# Designing a minibinder for an ASCH domain

The target is an ASCH domain-containing protein from a Chitinophagaceae bacterium.

Target sequence: MDGINIFMPGQRWQYDTRDGEEQSTLTVLTIDELEDDAIIHIRVDGLIIPGTRSLEHLPFSADALMASVTEFDKHLDQIPAFTEGYTAWKQAFDSGKGGYWKQPVKTVIAFIAARLQTQQSQSGV

Starting binder: LRRRPGETEEEFRERERLQRELERLRRERRFPFKNDPEDALEEFKEDNPGLTEEDILRQFLPPPR

The two are predicted to dock like this:
Amino acid sequence: MDGINIFMPGQRWQYDTRDGEEQSTLTVLTIDELEDDAIIHIRVDGLIIPGTRSLEHLPFSADALMASVTEFDKHLDQIPAFTEGYTAWKQAFDSGKGGYWKQPVKTVIAFIAARLQTQQSQSGV
Amino acid sequence: LRRRPGETEEEFRERERLQRELERLRRERRFPFKNDPEDALEEFKEDNPGLTEEDILRQFLPPPR
């Protein structure tokens, strides 16, 4: 309910970032409404992680996203392309094999970055 | 808040509304989230018992190919 009142596709927000990523922003891509919750799909740009500078699709609960954002930036005229990642997620979600994050954005990014760093160390030796 | 260069009045009022609503929600809501990345993974797995960590990473990362 609260996510419906504040988040809308195309919005770019500042958020509580990891140290060194203070210029990072998140963009709301689309919203799936559930009976008792809302799933806010975002992309994150301006990251410093192995092999990439962005995460193109991450689903969050409205509460987790509200706990993360700090300042509204602007409404973008065009939403970045996300259909491939979202469609794969949606198919998994509808079959009971997908999910969404209920933790703050920076915590999830820290998890992903740590896993990418481990993969790089194991493969790139 | 001050209007930015090039911002219409409607855009400014919407930005102002969003900022006020965010501040209100943060005062009224408590978000007792754990900040440990491993706790985030564990909670995700508890909510989605059919997923492995590999499945989770595949959904959210660019392929490392």
């Amino acid at each position: 309910m609260d996510g419906i009142n504040i988040f809308m596709p195309g919005q770019r927000w500042q958020y509580d970032t990891r140290d060194g990523e203070e210029q990072s922003t998140l963009t709301v891509l689309t919203i799936d409404e559930l009976e008792d919750d809302a799933i806010i799909h975002i992309r994150v740009d301006g990251l410093i992680i192995p092999g990439t500078r962005s995460l193109e699709h991450l689903p969050f609960s409205a509460d987790a996203l509200m706990a993360s954002v700090t300042e509204f930036d602007k409404h973008l005229d065009q939403i970045p392309a996300f259909t491939e990642g979202y469609t794969a997620w949606k198919q998994a979600f509808d079959s009971g094999k997908g999910g969404y994050w209920k933790q703050p954005v920076k915590t999830v990014i820290a998890f992903i970055a740590a896993r990418l760093q481990t993969q790089q160390s194991q493969s790139g030796v | 808040l001050r209007r930015r260069p090039g911002e219409t009045e409607e855009e400014f009022r919407e930005r102002e509304r969003l900022q006020r609503e965010l501040e209100r929600l943060r005062r009224e809501r408590r978000f007792p989230f754990k900040n440990d990345p491993e706790d985030a993974l564990e909670e995700f797995k508890e909510d989605n018992p059919g997923l492995t960590e590999e499945d989770i990473l595949r959904q959210f990362l660019p392929p490392p190919r």

Every structure and binding outcome we discuss comes from computation, and none has been measured.

## 1. Candidate R4A/F31Q/K34R/P37I

We begin with R4A/F31Q/K34R/P37I, and predicted binding is reduced. In the starting binder, loop residue Arg4 forms a salt bridge with target Asp73, and Phe31 rests on target Asp63 and Ala67. Lys34 only grazes the surface, while Pro37, in helix 2, meets target Ala110 and Phe111. Alanine cannot make that salt bridge, but this candidate has no reliable placement, so its contacts cannot tell us more. The starting design remains the current lead.

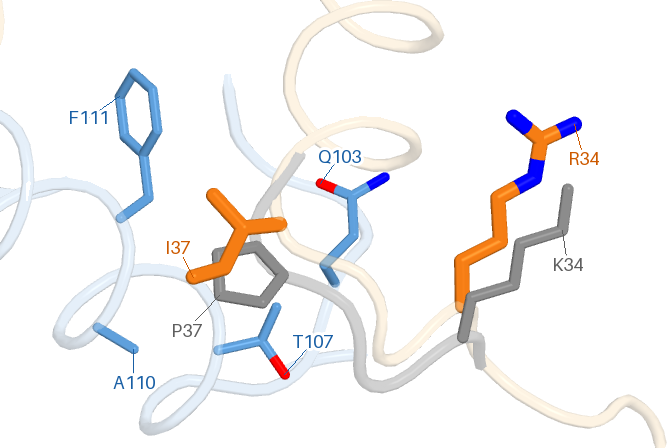
P37I and K34R near target Gln103, Thr107, Ala110 and Phe111, with old side chains gray, new ones orange and target residues blue. The close-ups each come from a single predicted structure, whose polar contacts are dashed; the text follows the consensus of the predictions, so the two can differ.

## 2. Candidate Q19M/R26K/E43Q/F44L

With Q19M/R26K/E43Q/F44L, predicted binding is improved. In helix 1, position 19 trades hydrogen bonds to the target backbone for methionine packing against target Glu71 and Phe72. Lys26 keeps only arginine's bond to the backbone of target Val69. In helix 2, position 43 gives up a hydrogen bond to target Gln103 and leans on target Lys102, while Leu44 covers target Gly99, Tyr100 and Trp101 as phenylalanine did. Better nonpolar packing may outweigh the lost bonds, though no replacement is isolated. This becomes the current lead.

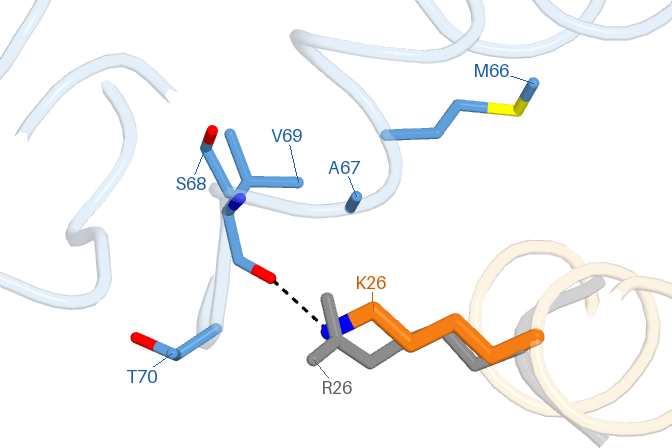
R26K beside target Met66, Ala67 and Val69.

## 3. Candidate R15A/L22E/A40L

Next comes R15A/L22E/A40L, computed to be strongly unfavorable. No trustworthy pose emerges, so we reason from the current lead. There, binder Arg15 pairs with target Glu71, Leu22 sits among target Trp13, Met66 and Val69, and Ala40 lies against target Trp101 and Gln103. Burying a charge at 22 would be costly, and leucine might crowd position 40, but both are inferences.

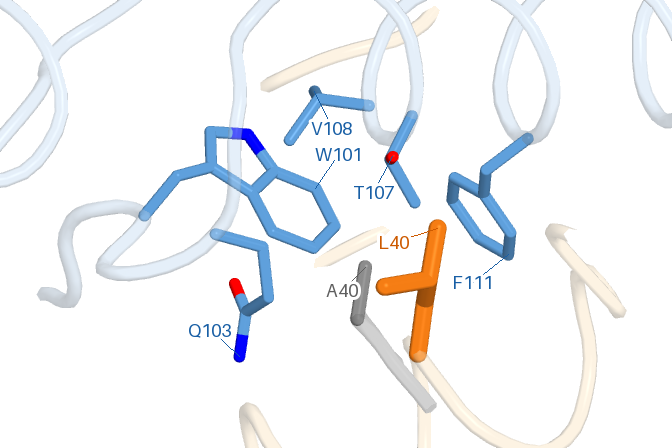
A40L near target Trp101, Gln103 and Phe111.

## 4. Candidate L18E/M19L/K34R/E38D

L18E/M19L/K34R/E38D reduces predicted binding. In helix 1, Leu18 covers target Ile6, Trp13 and Phe72, whereas glutamate retains only Phe72, plausibly because a charge suits this greasy patch poorly. Leu19 lets go of target Glu71 and Phe72. In helix 2, the shorter Asp38 loses glutamate's salt bridge to target Arg115, and loop residue Arg34 finds no lasting partner. We keep the current lead.

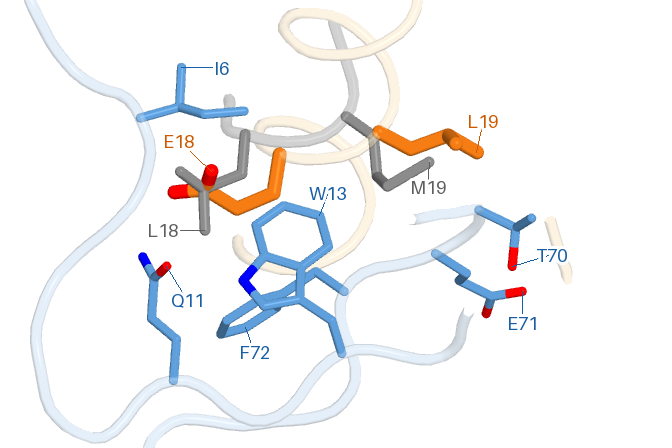
L18E and M19L facing target Ile6, Trp13, Glu71 and Phe72.

## 5. Candidate L25W/K45E/N48M

Now take L25W/K45E/N48M, which is computed to be favorable. The binder shifts its pose. In helix 1, Leu25 touched target Asp2, Ile6 and Met66, and the broad tryptophan ring now lies across target Asp63, Met66 and Ala67. Loop residue Asn48 hardly reached the surface, but methionine packs against target Pro59, Gly99 and Trp101. Position 45 makes no steady contact either way.

Notice that binder Leu44 also gains target Gln103, Val108 and Phe111, while Pro37 loses its contacts. Larger nonpolar side chains probably help, although we cannot separate them from the shift. We adopt this as the current lead.

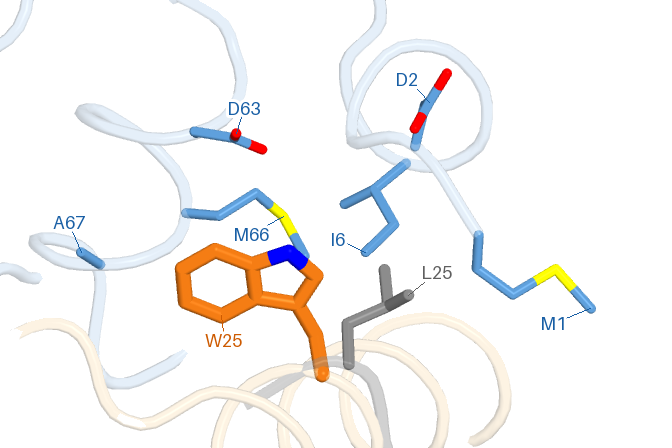
L25W near target Asp2, Ile6, Asp63, Met66 and Ala67.

## 6. Candidate D47I/F60R/P63Y

For D47I/F60R/P63Y, predicted binding is reduced. Asp47, in helix 2, hydrogen-bonds with target Tyr100, Lys102 and Gln103. Phe60, in helix 3, nestles among target Leu58, Pro59, Trp101 and Ile112. Both replacements lose steady contact, suggesting that the first site favors a polar group and the second a nonpolar one. As the pose shifts, Tyr63 reaches target Pro59, Trp89 and Gly99, evidently without compensating. The current lead stands.

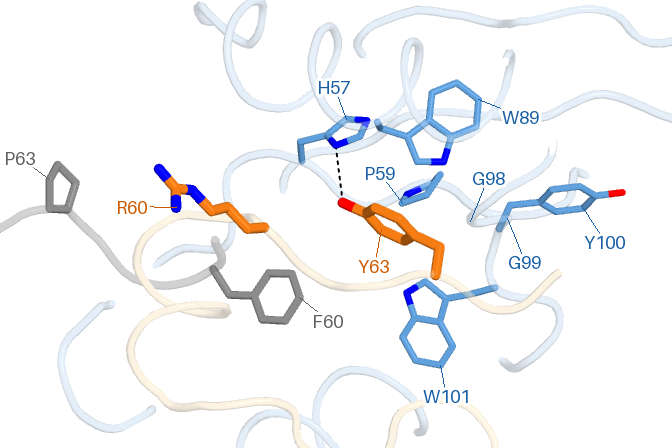
P63Y and F60R near target Pro59, Trp89 and Trp101, with the old binder laid onto the new pose.

## 7. Candidate R29M/F33Y/Q59E

Predicted binding is sharply reduced by R29M/F33Y/Q59E. At the end of helix 1, Met29 loses arginine's faint touch on target Asp63. Loop position 33 moves from target Ala67 and Pro104 to Lys102 and Gln103. In helix 3, Glu59 holds target Trp89 but loses glutamine's contacts with target His57 and Ala88. These modest changes do not readily explain so large a drop, and we discard the candidate.

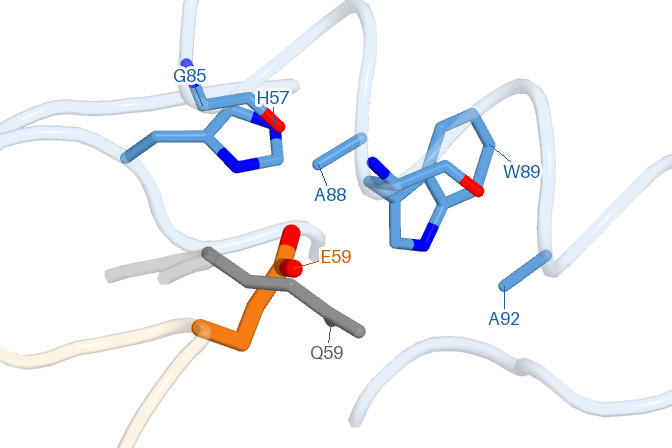
Q59E beside target His57, Ala88 and Trp89.

## 8. Candidate M19H/L22I/L61I

M19H/L22I/L61I is computed to be unfavorable. His19 abandons methionine's packing on target Glu71 and Phe72. In helix 3, Ile61 keeps target Leu55 but loses Thr52 and Leu116. Ile22 actually gains target Ile6 and Trp13 while releasing Thr70. Isoleucine branches close to the backbone and suits helices less well than leucine, which may contribute. Nothing carries forward.

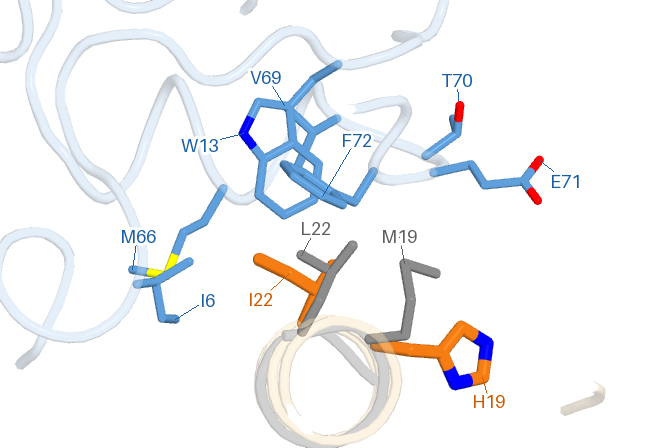
L22I and M19H near target Trp13, Val69, Glu71 and Phe72.

## 9. Candidate F31Q/L51F/L57Q/F60S

With F31Q/L51F/L57Q/F60S, predicted binding is greatly reduced. Little Ser60 touches only target Thr52, vacating the phenylalanine's site, and Gln31 loses target Ala64 and Ala67. There are gains: loop residue Phe51 adds target Phe111 and Ile112, and Gln57 hydrogen-bonds to target Gln119. Losing the ring at 60 plausibly matters more, so we stay with the current lead.

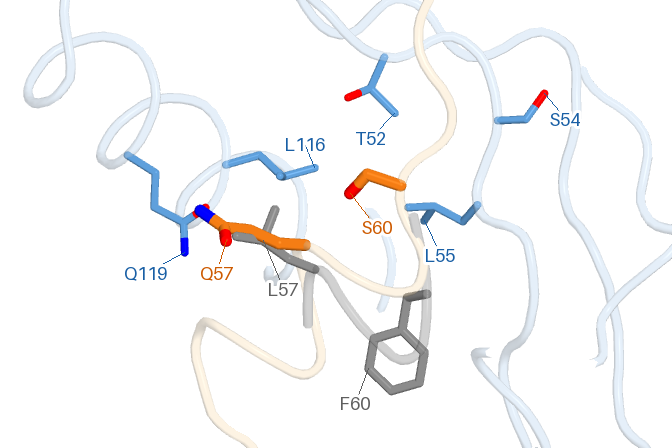
F60S and L57Q near target Thr52, Leu116 and Gln119, with the old binder laid onto the new pose.

## 10. Candidate L22Q/R29L/E53Q/R58Q

The replacements L22Q/R29L/E53Q/R58Q are computed to be very unfavorable. Gln22 stays on target Met66 and Val69 and bonds to the Val69 backbone, but binder Lys26 loses its own bond there. In helix 3, neutral Gln53 forfeits glutamate's salt bridge to target Arg115, and Gln58 loosens from target Ala88. Leu29 has no steady contact. The lost charge pair and a polar group on a nonpolar patch are likely costs. The current lead holds.

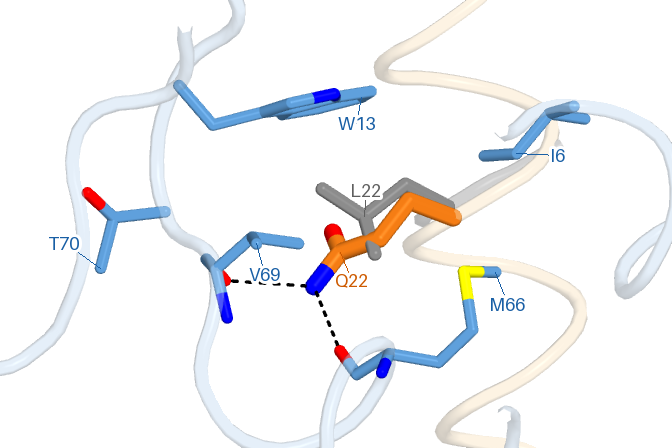
L22Q among target Trp13, Met66, Val69 and Thr70.

## 11. Candidate E53V/R58M/F60K

E53V/R58M/F60K, all in helix 3, leaves predicted binding reduced. Val53 packs on target Arg115 and Leu116 but cannot form a salt bridge. Met58 leaves target Ala88, and Lys60, like arginine earlier, makes none of phenylalanine's contacts. A charged tip seems ill suited to that nonpolar site, and we set the candidate aside.

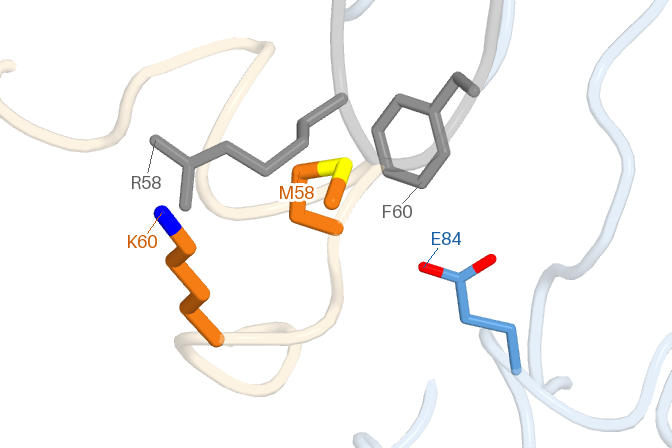
F60K and R58M with target Glu84, the old binder laid onto the new pose.

## 12. Candidate R15K/L18E/E53H/F60Y

For R15K/L18E/E53H/F60Y, predicted binding is markedly reduced. Lys15 gains a salt bridge to target Glu71, but Glu18 loses target Ile6, and His53 merely brushes target Arg115. Tyr60 preserves most of phenylalanine's contacts, except target Ile112. Its hydroxyl may be unwelcome, though the replacements at 18 and 53 could equally explain the result. The current lead remains.

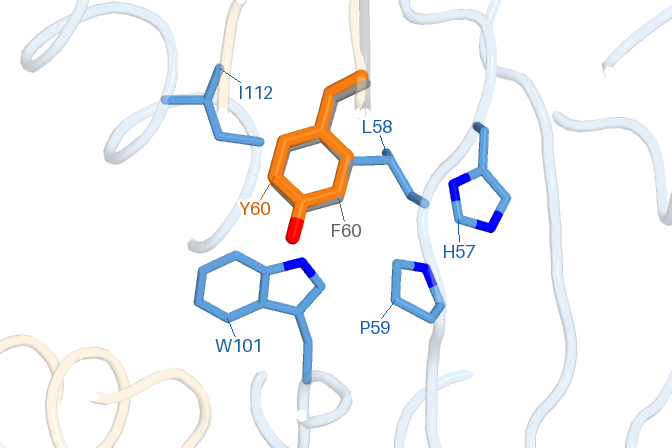
F60Y among target Leu58, Pro59, Trp101 and Ile112.

## 13. Candidate R15Q/L18Y/L61V

R15Q/L18Y/L61V is computed to be highly unfavorable. Gln15 still touches target Phe72, and Tyr18 keeps leucine's partners while adding hydrogen bonds to target Gln11 and His75. However, the shorter Val61 loses target Thr52 and Leu55, and binder Met19 slips off target Phe72. The contacts explain this drop only partly, but they show that extra hydrogen bonds guarantee nothing. We keep the current lead.

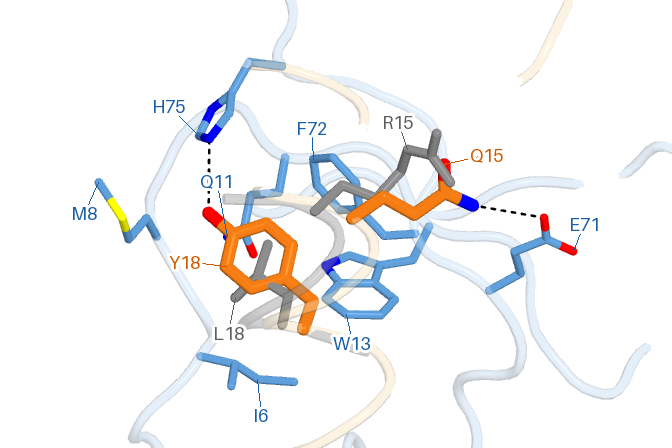
L18Y and R15Q near target Gln11, Trp13, Phe72 and His75.

## 14. Candidate L51K/E53Q/I56T/L57T

Under L51K/E53Q/I56T/L57T, predicted binding is substantially reduced. Lys51 gives up leucine's contacts with target Trp101 and Arg115. Gln53 and Thr56 also release Arg115, although Thr57 settles against target Leu116. Making this stretch less hydrophobic and removing its salt bridge probably loosens helix 3. None of these replacements is retained.

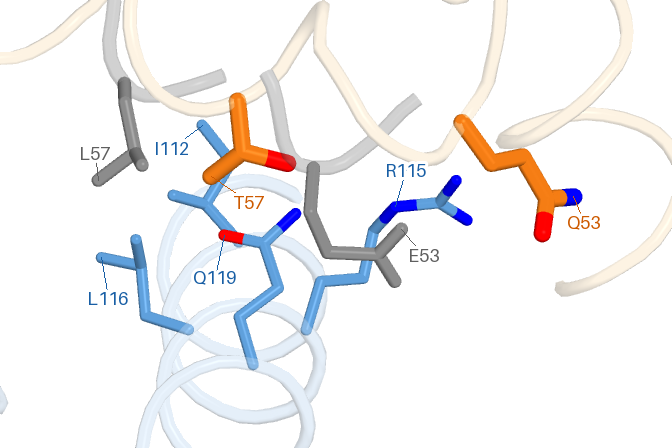
L57T and E53Q near target Arg115, Leu116 and Gln119, with the old binder laid onto the new pose.

## 15. Candidate L18M/L22F/L51F/L57M

L18M/L22F/L51F/L57M keeps every position nonpolar, and predicted binding is greatly reduced. Phe22 adds target Ile6 and Trp13, while Met18 loses Ile6. Phe51 gains target Phe111 but drops the backbone bond to Arg115, and Met57 stays marginal. Binder Trp25 also leaves target Asp63, and Lys26 loses its bond to target Val69. Extra bulk may disturb the neighbors, so shape seems to matter alongside hydrophobicity. The current lead stays.

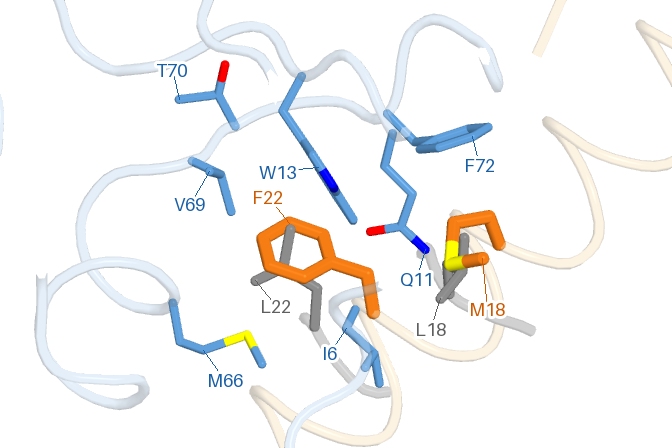
L22F and L18M against target Ile6, Trp13, Met66 and Phe72.

## 16. Candidate R30M/F31P/K34P/P62G

The loop replacements R30M/F31P/K34P/P62G improve predicted binding. Met30 and Pro34 pack on target Ala67 and Gln103 respectively, where their predecessors had no steady contact. Pro31 surrenders phenylalanine's hold on target Ala64 and Ala67, and Gly62 eases away from target Glu56. Elsewhere, binder Arg29 regains a salt bridge to target Asp2, and Phe60 adds a backbone bond to target His57. The prolines may stiffen the loop between helices 1 and 2, though no replacement can be credited alone. This becomes the current lead.

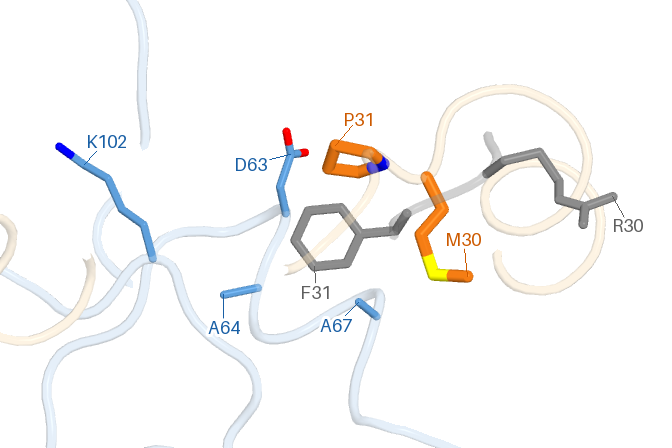
F31P and R30M near target Asp63, Ala64, Ala67 and Lys102.

## What this target wants from a binder

Our best design combines Q19M/R26K/E43Q/F44L, L25W/K45E/N48M and R30M/F31P/K34P/P62G. Its predicted binding is greatly improved over the start, and its interface is modelled with confidence.

Final binder: LRRRPGETEEEFRERERLMRELERWKRERMPPFPNDPEDALEQLEEDMPGLTEEDILRQFLGPPR

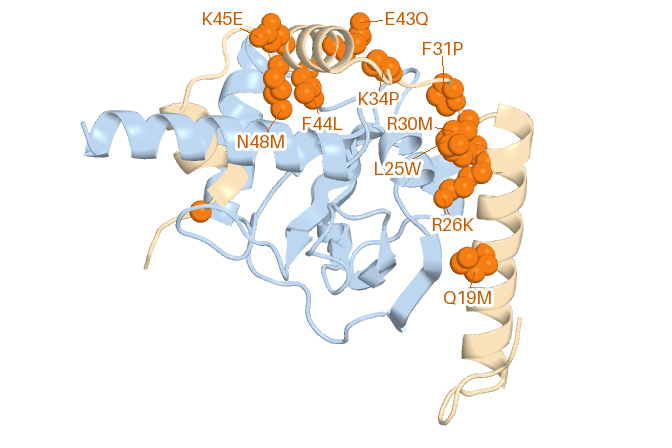
The whole final complex, with the target pale blue, the binder pale orange and side chains that differ from the start as orange spheres.

Because replacements came in groups, we read the preferences as inferences. In helix 1, the predictions favor Leu18, Met19 and Leu22 over the target patch around Ile6, Trp13, Val69 and Phe72, with a broad Trp25 on target Met66 and Ala67. Around target Trp101, they favor nonpolar Leu44, Met48, Leu51 and Phe60, with binder Leu61 reaching target Leu55 and Leu116.

They also favor a few polar anchors: binder Arg4 near target Glu71 and Asp73, Arg29 against target Asp2, Asp47 at the backbone of target Lys102, and Glu53 against target Arg115. The loop after helix 1 accommodates methionine and prolines.

The predictions argue against charged or polar side chains at binder positions 18, 22, 51 and 60, against shortening Leu61, and against removing the charge at 53. Even nonpolar substitutes for the leucines at 18, 22 and 51 appear only in unfavorable candidates, so preserve their shape and look for added packing where the binder has yet to settle against the target.